Variants of a minibinder against Arabidopsis RNA polymerase V subunit 7

The binder covered a largely hydrophobic surface where a helix meets several strands in DNA-directed RNA polymerase V subunit 7 of Arabidopsis thaliana, with charged residues around the rim. The 65-residue minibinder engaged it through its second and third helices and the loop between them. All structures and binding effects described here, however plausible, were computed and not measured.

Target sequence: MFLKVQLPWNVMIPAENMDAKGLMLKRAILVELLEAFASKKATKELGYYVAVTTLDKIGEGKIREHTGEVLFPVMFSGMTFKIFKGEIIHGVVHKVLKHGVFMRCGPIENVYLSYTKMPDYKYIPGENPIFMNEKTSRIQVETTVRVVVIGIKWMEVEREFQALASLEGDYLGPLSEE

Starting binder: MFEEFFRELRRLTRRNPNARFYARRARLLEEFYRYFEGSPDVDREIFLLFAEVFLRRLKRFLASQ

Modelled complex:
Amino acid sequence: MFLKVQLPWNVMIPAENMDAKGLMLKRAILVELLEAFASKKATKELGYYVAVTTLDKIGEGKIREHTGEVLFPVMFSGMTFKIFKGEIIHGVVHKVLKHGVFMRCGPIENVYLSYTKMPDYKYIPGENPIFMNEKTSRIQVETTVRVVVIGIKWMEVEREFQALASLEGDYLGPLSEE
Amino acid sequence: MFEEFFRELRRLTRRNPNARFYARRARLLEEFYRYFEGSPDVDREIFLLFAEVFLRRLKRFLASQ
């Protein structure tokens, strides 16, 4: 889900950008914040960084000796993306195996749905394998599936999340025939 | 127009494993825009500037290949 967050950040204005004054200085601070934010990798606590929504406060600048850089402490509001155990999500299947399927949800590439969590679905092998129930609902590559998250794992080296999913529950299953 | 912006992001990141980080960020940014466009909690000027910064960073990354 998308989460609203408010975060502190120390913005460094390099010497080449210090010619700006007044309203141009505020824009330079914002650009530097956005540059840092655009490249920021996911964290275990906040999930994946999405966007800055507002710049809430700009503190007093502090000059760094010898470099001429100025440090501005800011507070900004932004959005992150994180999934939680018990959450209902939509996954898009990208791999079908005998033991289950792997789905993508937003930035999360590996949401795993085991065959043991797909009641009434049967594996049908072939070049394009599928899971199918008696009502002719299909789960195959490119199928969007409404699932519940039953487990979350943070991968420290990759700085990514993985998840375990289930179809056990009301209103869960594939949303499209494709 | 944001439609052209998102189209350009998809074009630049499509089928490029070296741009996976940016591809994931771009899809997530487009999804966010679809849900929160017009919200008073989102400063439109900041979102426009972020889109410009993100695209510039992506182009710079691709040029460094």
């Amino acid at each position: 889900m998308f989460l609203k967050v408010q975060l502190p950040w120390n913005v460094m204005i390099p010497a080449e950008n210090m010619d700006a004054k007044g309203l141009m200085l505020k824009r330079a601070i914002l650009v530097e914040l956005l540059e840092a934010f655009a490249s920021k990798k996911a964290t275990k606590e906040l999930g994946y960084y999405v966007a800055v929504t507002t710049l809430d406060k700009i503190g007093e600048g502090k000059i760094r000796e010898h470099t001429g850089e100025v440090l501005f402490p800011v507070m900004f509001s932004g959005m992150t993306f994180k999934i939680f155990k018990g959450e209902i999500i939509h996954g898009v299947v990208h791999k079908v195996l005998k033991h289950g399927v792997f789905m993508r949800c937003g930035p999360i590439e590996n949401v795993y749905l085991s065959y043991t969590k797909m009641p009434d679905y049967k594996y049908i092998p072939g070049e394009n394998p599928i899971f199918m129930n008696e009502k002719t609902s299909r789960i195959q590559v490119e199928t969007t599936v409404r699932v519940v998250v039953i487990g979350i794992k943070w991968m420290e080296v990759e700085r990514e999340f993985q998840a375990l999913a289930s179809l056990e529950g009301d209103y869960l299953g594939p949303l499209s025939e494709e | 127009m944001f439609e052209e912006f998102f189209r350009e992001l998809r074009r630049l990141t499509r089928r490029n494993p070296n741009a996976r980080f940016y591809a994931r960020r771009a899809r997530l940014l487009e999804e966010f825009y679809r849900y929160f466009e017009g919200s008073p909690d989102v400063d439109r000027e900041i979102f426009l500037l972020f889109a410009e910064v993100f695209l510039r960073r992506l182009k710079r990354f691709l040029a460094s290949q």

Each variant was made from, and ranked against, the working design, meaning the best one so far. Residues belong to the binder unless assigned to the target.

Mutating F to A at position 32 and I to T at position 46 gave a far lower rank. A32 lost target V50 and A51, while T46 lost target L55 and placed a hydroxyl in a mostly apolar patch. Either loss of packing could have been responsible.

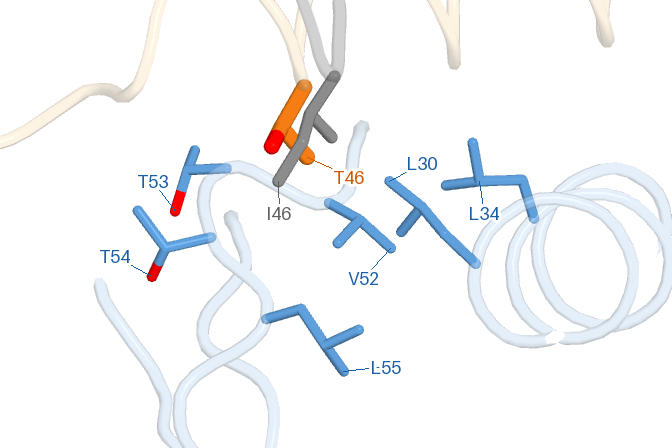
I to T at position 46 near target L30, V52 and L55, with the old side chain gray, the new one orange and target residues blue. Dashes in these pictures mark polar contacts in a single prediction; the text follows the consensus of the predictions, so the two can differ.

With R to I at position 25, L to A at position 28 and D to E at position 41, the rank was about the same. I25 exchanged four hydrogen bonds to the target backbone for packing against target Y48. A28 no longer reached target F2 and F81, and E41 preserved the salt bridge to target K4.

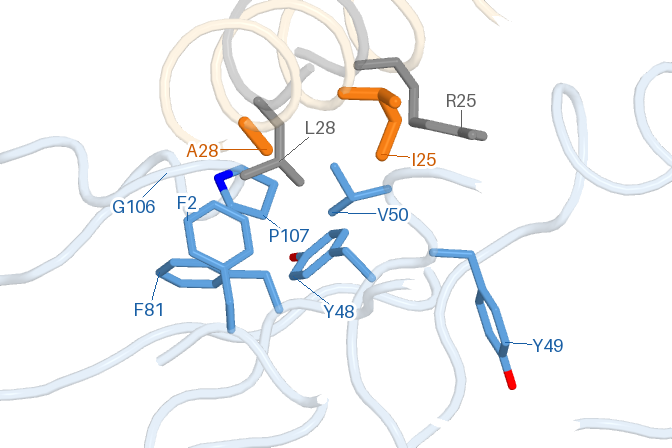
L to A at position 28 and R to I at position 25, with target F2, Y48, V50 and F81.

A variant carrying F to T at position 21, F to M at position 32 and R to K at position 57 ranked lower. M32 kept all its partners and K57 still lay against target E35, but T21 let go of target S39, K40 and K41, making it the likeliest cause.

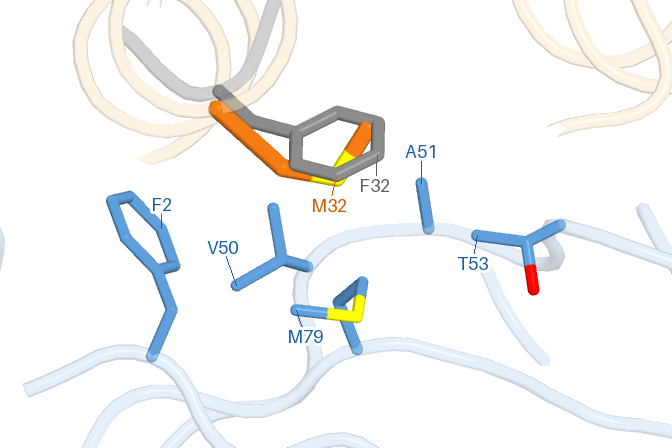
F to M at position 32, with target F2, V50, A51 and M79.

Pairing R to I at position 25 with F to Q at position 32 left the rank essentially unchanged. I25 only grazed the target, and Q32 retained just target F2 and M79. Apparently neither the arginine's hydrogen bonds nor the aromatic ring was indispensable.

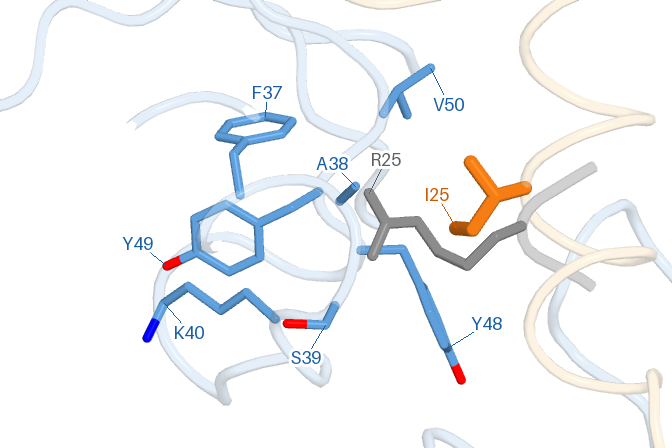
R to I at position 25, beside target Y48, Y49 and V50.

When R to I at position 25 came with F to L at position 36, the variant ranked far lower. I25 again made little contact, L36 lost target F2 and M79, and F21 lost its partners too. Since I25 had been tolerated twice, the missing ring at position 36 was the stronger suspect.

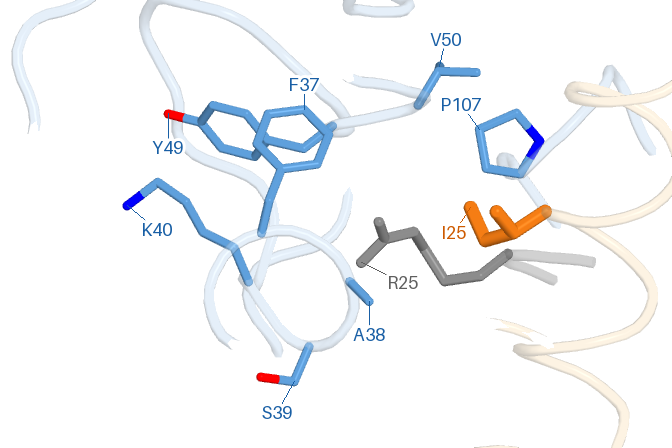
R to I at position 25, with target A38, Y49 and P107.

The combination of R to M at position 25 and L to W at position 49 ranked lower. M25 traded the backbone hydrogen bonds for contact with target Y48. W49 met target R27 and L30 but lost target V31 and L34, suggesting that the bulky indole fitted this helix less well than leucine.

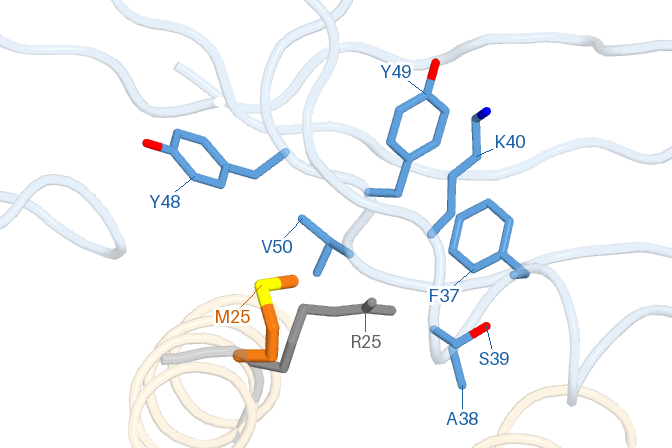
R to M at position 25, with target A38, Y48 and Y49.

Changing R to I at position 24 and I to S at position 46 lowered the rank. I24 touched target P107 but gave up the salt bridge to target E160. The small, polar S46 lost nearly all of isoleucine's packing, and the backbone hydrogen bond between D43 and target T53 disappeared.

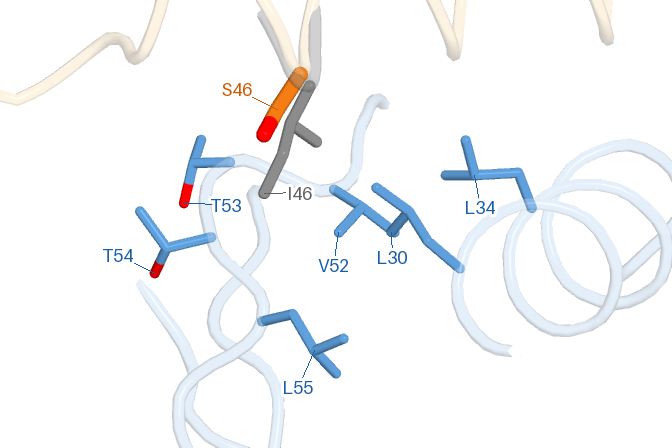
I to S at position 46, with target L30, V52, T53 and L55.

The variant with L to N at position 49 and V to Y at position 53 ranked far lower. N49 merely brushed target L30 and L34, whereas Y53 kept valine's partners and added target V31. A polar amide probably suited this hydrophobic patch poorly, although the tyrosine's bulk may also have mattered.

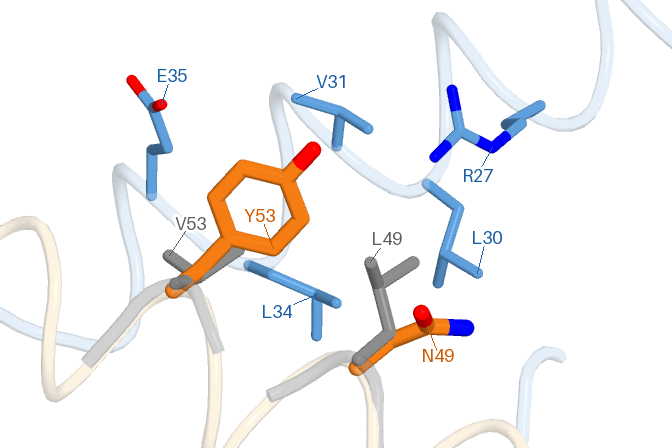
V to Y at position 53 and L to N at position 49, with target L30, V31, L34 and E35.

Mutating R to Q at both positions 24 and 57 gave a slightly higher rank, and this variant became the working design. Salt bridges to target E160 and E35 gave way to hydrogen bonds, from Q24 to the backbone of target P107 and from Q57 to target E35. The charges may have been dispensable because R20, R56 and R60 paired with those glutamates.

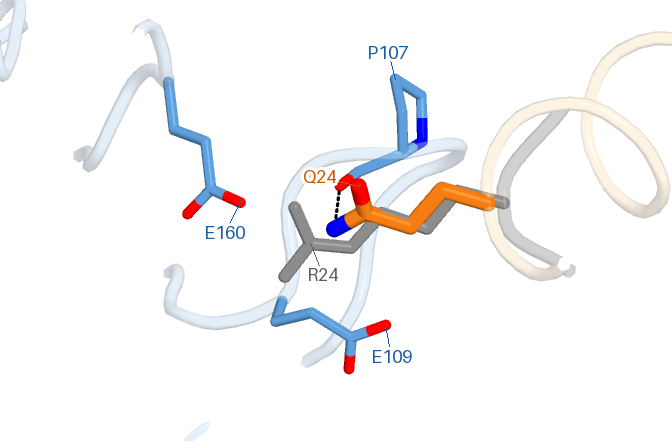
R to Q at position 24, with target P107, E109 and E160.

Together, F to L at position 21, R to D at position 27 and Q to K at position 57 ranked far lower. Neither L21 nor D27 held a stable contact, although K57 formed a hydrogen bond to target S39. Aspartate removed the salt bridge to target E109 and may have been repelled by it.

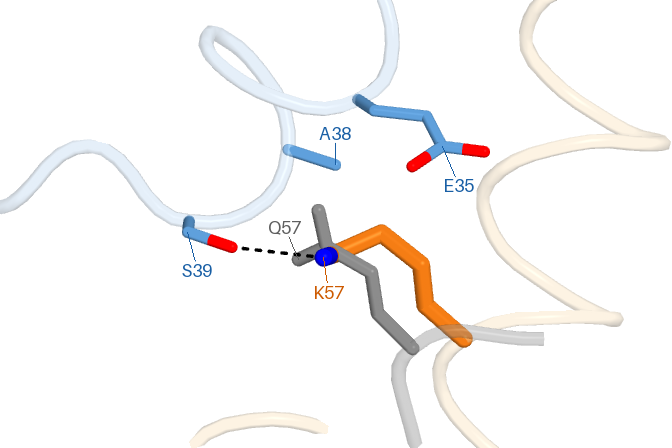
Q to K at position 57, with target E35, A38 and S39.

Introducing R to Y at position 27, F to L at position 32 and V to F at position 42 lowered the rank. Y27 touched target G106 but lost target E109, and L32 lost target A51. F42 found no lasting partner, and its loop lost the bonds to target K4 and T53, perhaps because the larger ring disturbed it.

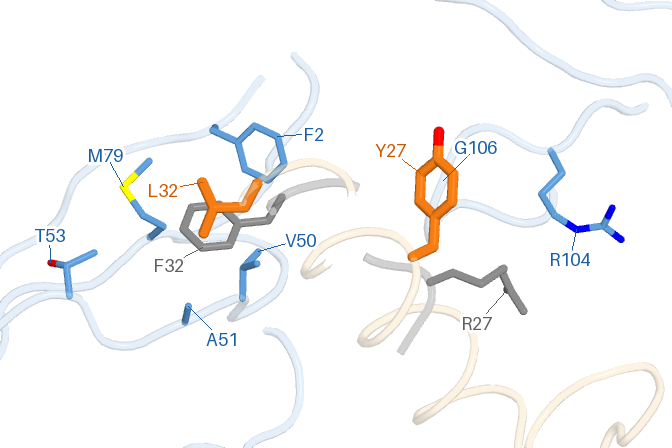
F to L at position 32 and R to Y at position 27, with target F2, M79, R104 and G106.

With T to V at position 13 and R to K at position 25, the design ranked slightly lower. Position 13 stayed outside the interface. K25 kept hydrogen bonds to the backbone of target A38 and Y49 but not target F37 and K40. This was a doubtful explanation, since variants lacking all four bonds had held their rank.

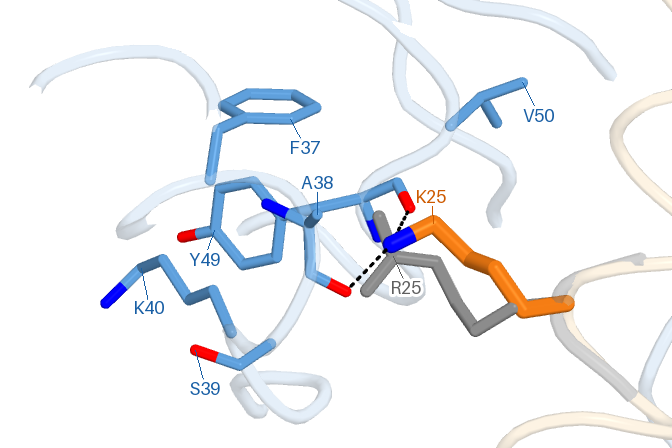
R to K at position 25, with target F37, A38, K40 and Y49.

A variant combining R to K at position 20, L to A at position 28 and F to M at position 32 ranked slightly higher and was carried forward. K20 maintained the salt bridge to target E160, and the flexible, apolar M32 retained phenylalanine's partners. A28 reached only target V50 and P107. Added contacts from Q24 and R25 hinted that the helix had settled differently.

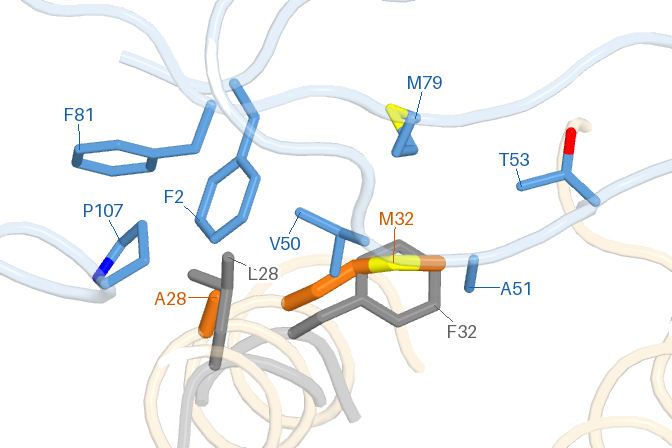
F to M at position 32 and L to A at position 28, with target F2, V50, M79 and P107.

Mutating F to I at position 5 and R to I at position 25 raised the rank, and both mutations entered the working design. Position 5 had no stable target contact before or after, while I25 replaced the backbone hydrogen bonds with packing against target Y48. Isoleucine may have avoided the cost of burying a charge, but earlier variants containing it had not risen, so the new background or I5 may have contributed.

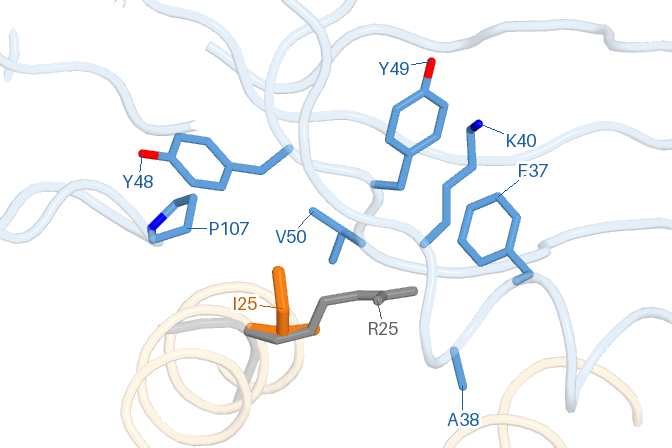
R to I at position 25, with target F37, Y48, Y49 and V50.

After V to N at position 53 and R to N at position 56, the rank hardly moved, and neither mutation was kept. N56 lost the salt bridge to target E35. N53 stayed against target L34 and gained a hydrogen bond to that glutamate, possibly compensating.

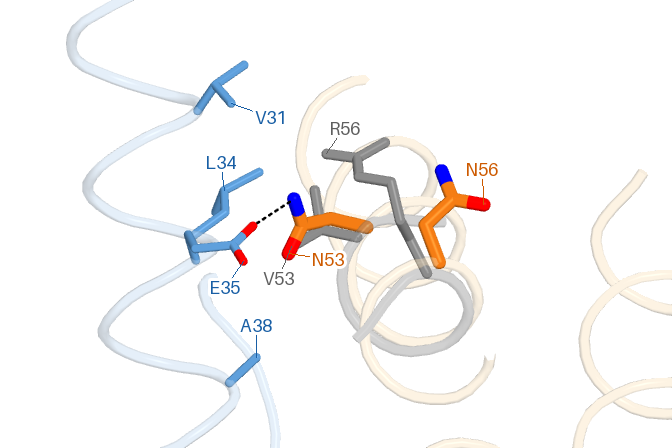
V to N at position 53 and R to N at position 56, with target L34 and E35.

The pair F to Y at position 36 and Q to K at position 57 ranked about level with the working design and was not adopted. Y36 preserved the packing against target F2 and M79 that leucine had lost, consistent with a preference for an aromatic ring. K57 hydrogen-bonded to target S39 and the backbone of target E35 and A38.

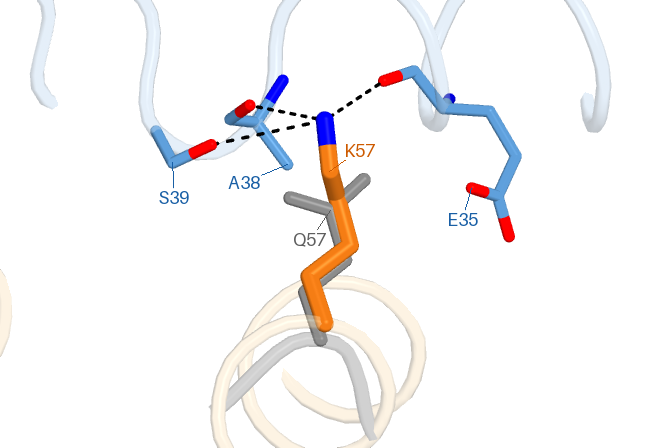
Q to K at position 57, beside target E35, A38 and S39.

Combining A to S at position 26, E to G at position 37 and F to L at position 47 gave a slightly higher rank, and all three were retained. Positions 26 and 37 made no persistent target contact, and L47 only skimmed target A51, against which the phenylalanine had rested. The contacts did not explain the gain.

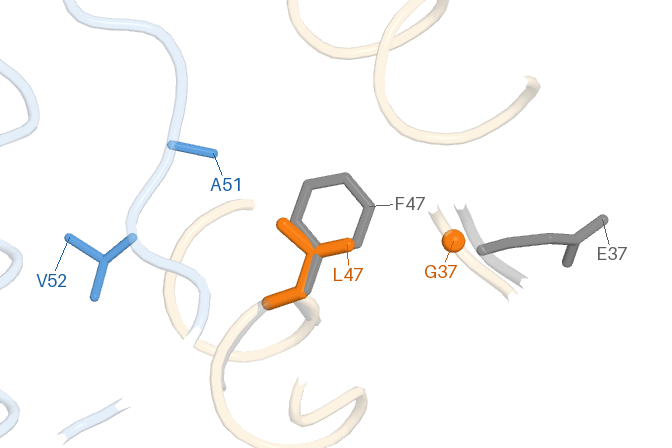
F to L at position 47 and E to G at position 37, with target A51 and V52.

This last variant was the best overall. It ranked far higher than the start, and its interface was predicted with confidence.

Final binder: MFEEIFRELRRLTRRNPNAKFYAQISRALEEMYRYFGGSPDVDREILLLFAEVFLRQLKRFLASQ

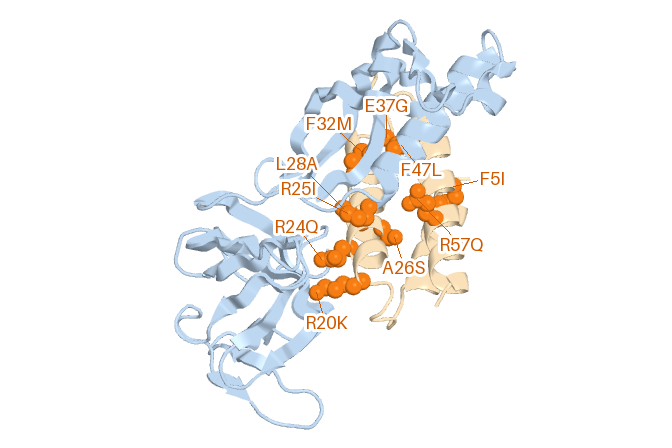
The final complex, with the target pale blue, the binder pale orange and side chains that differ from the start as orange spheres.

The predictions favored a hydrophobic core, although mutations always came in groups and individual roles remained inferences. Aliphatic I46 and L49, together with F50, covered target L30, L34 and the neighboring strand. Aromatic rings were preferred at position 36, against target F2 and M79, and at position 21, against target S39 to K41. Methionine sufficed at position 32, as did alanine at position 28 and isoleucine at position 25.

At the rim, the favored designs placed basic residues at positions 20 and 27 opposite target E160 and E109, an acidic residue at position 41 opposite target K4, and hydrogen bond donors around target E35. Neutral glutamine served at positions 24 and 57, and the D43 backbone paired with target T53. The predictions argued against small polar residues at positions 46 and 49, tryptophan at position 49, loss of the rings at positions 21 and 36, and removal of the positive charge at position 27.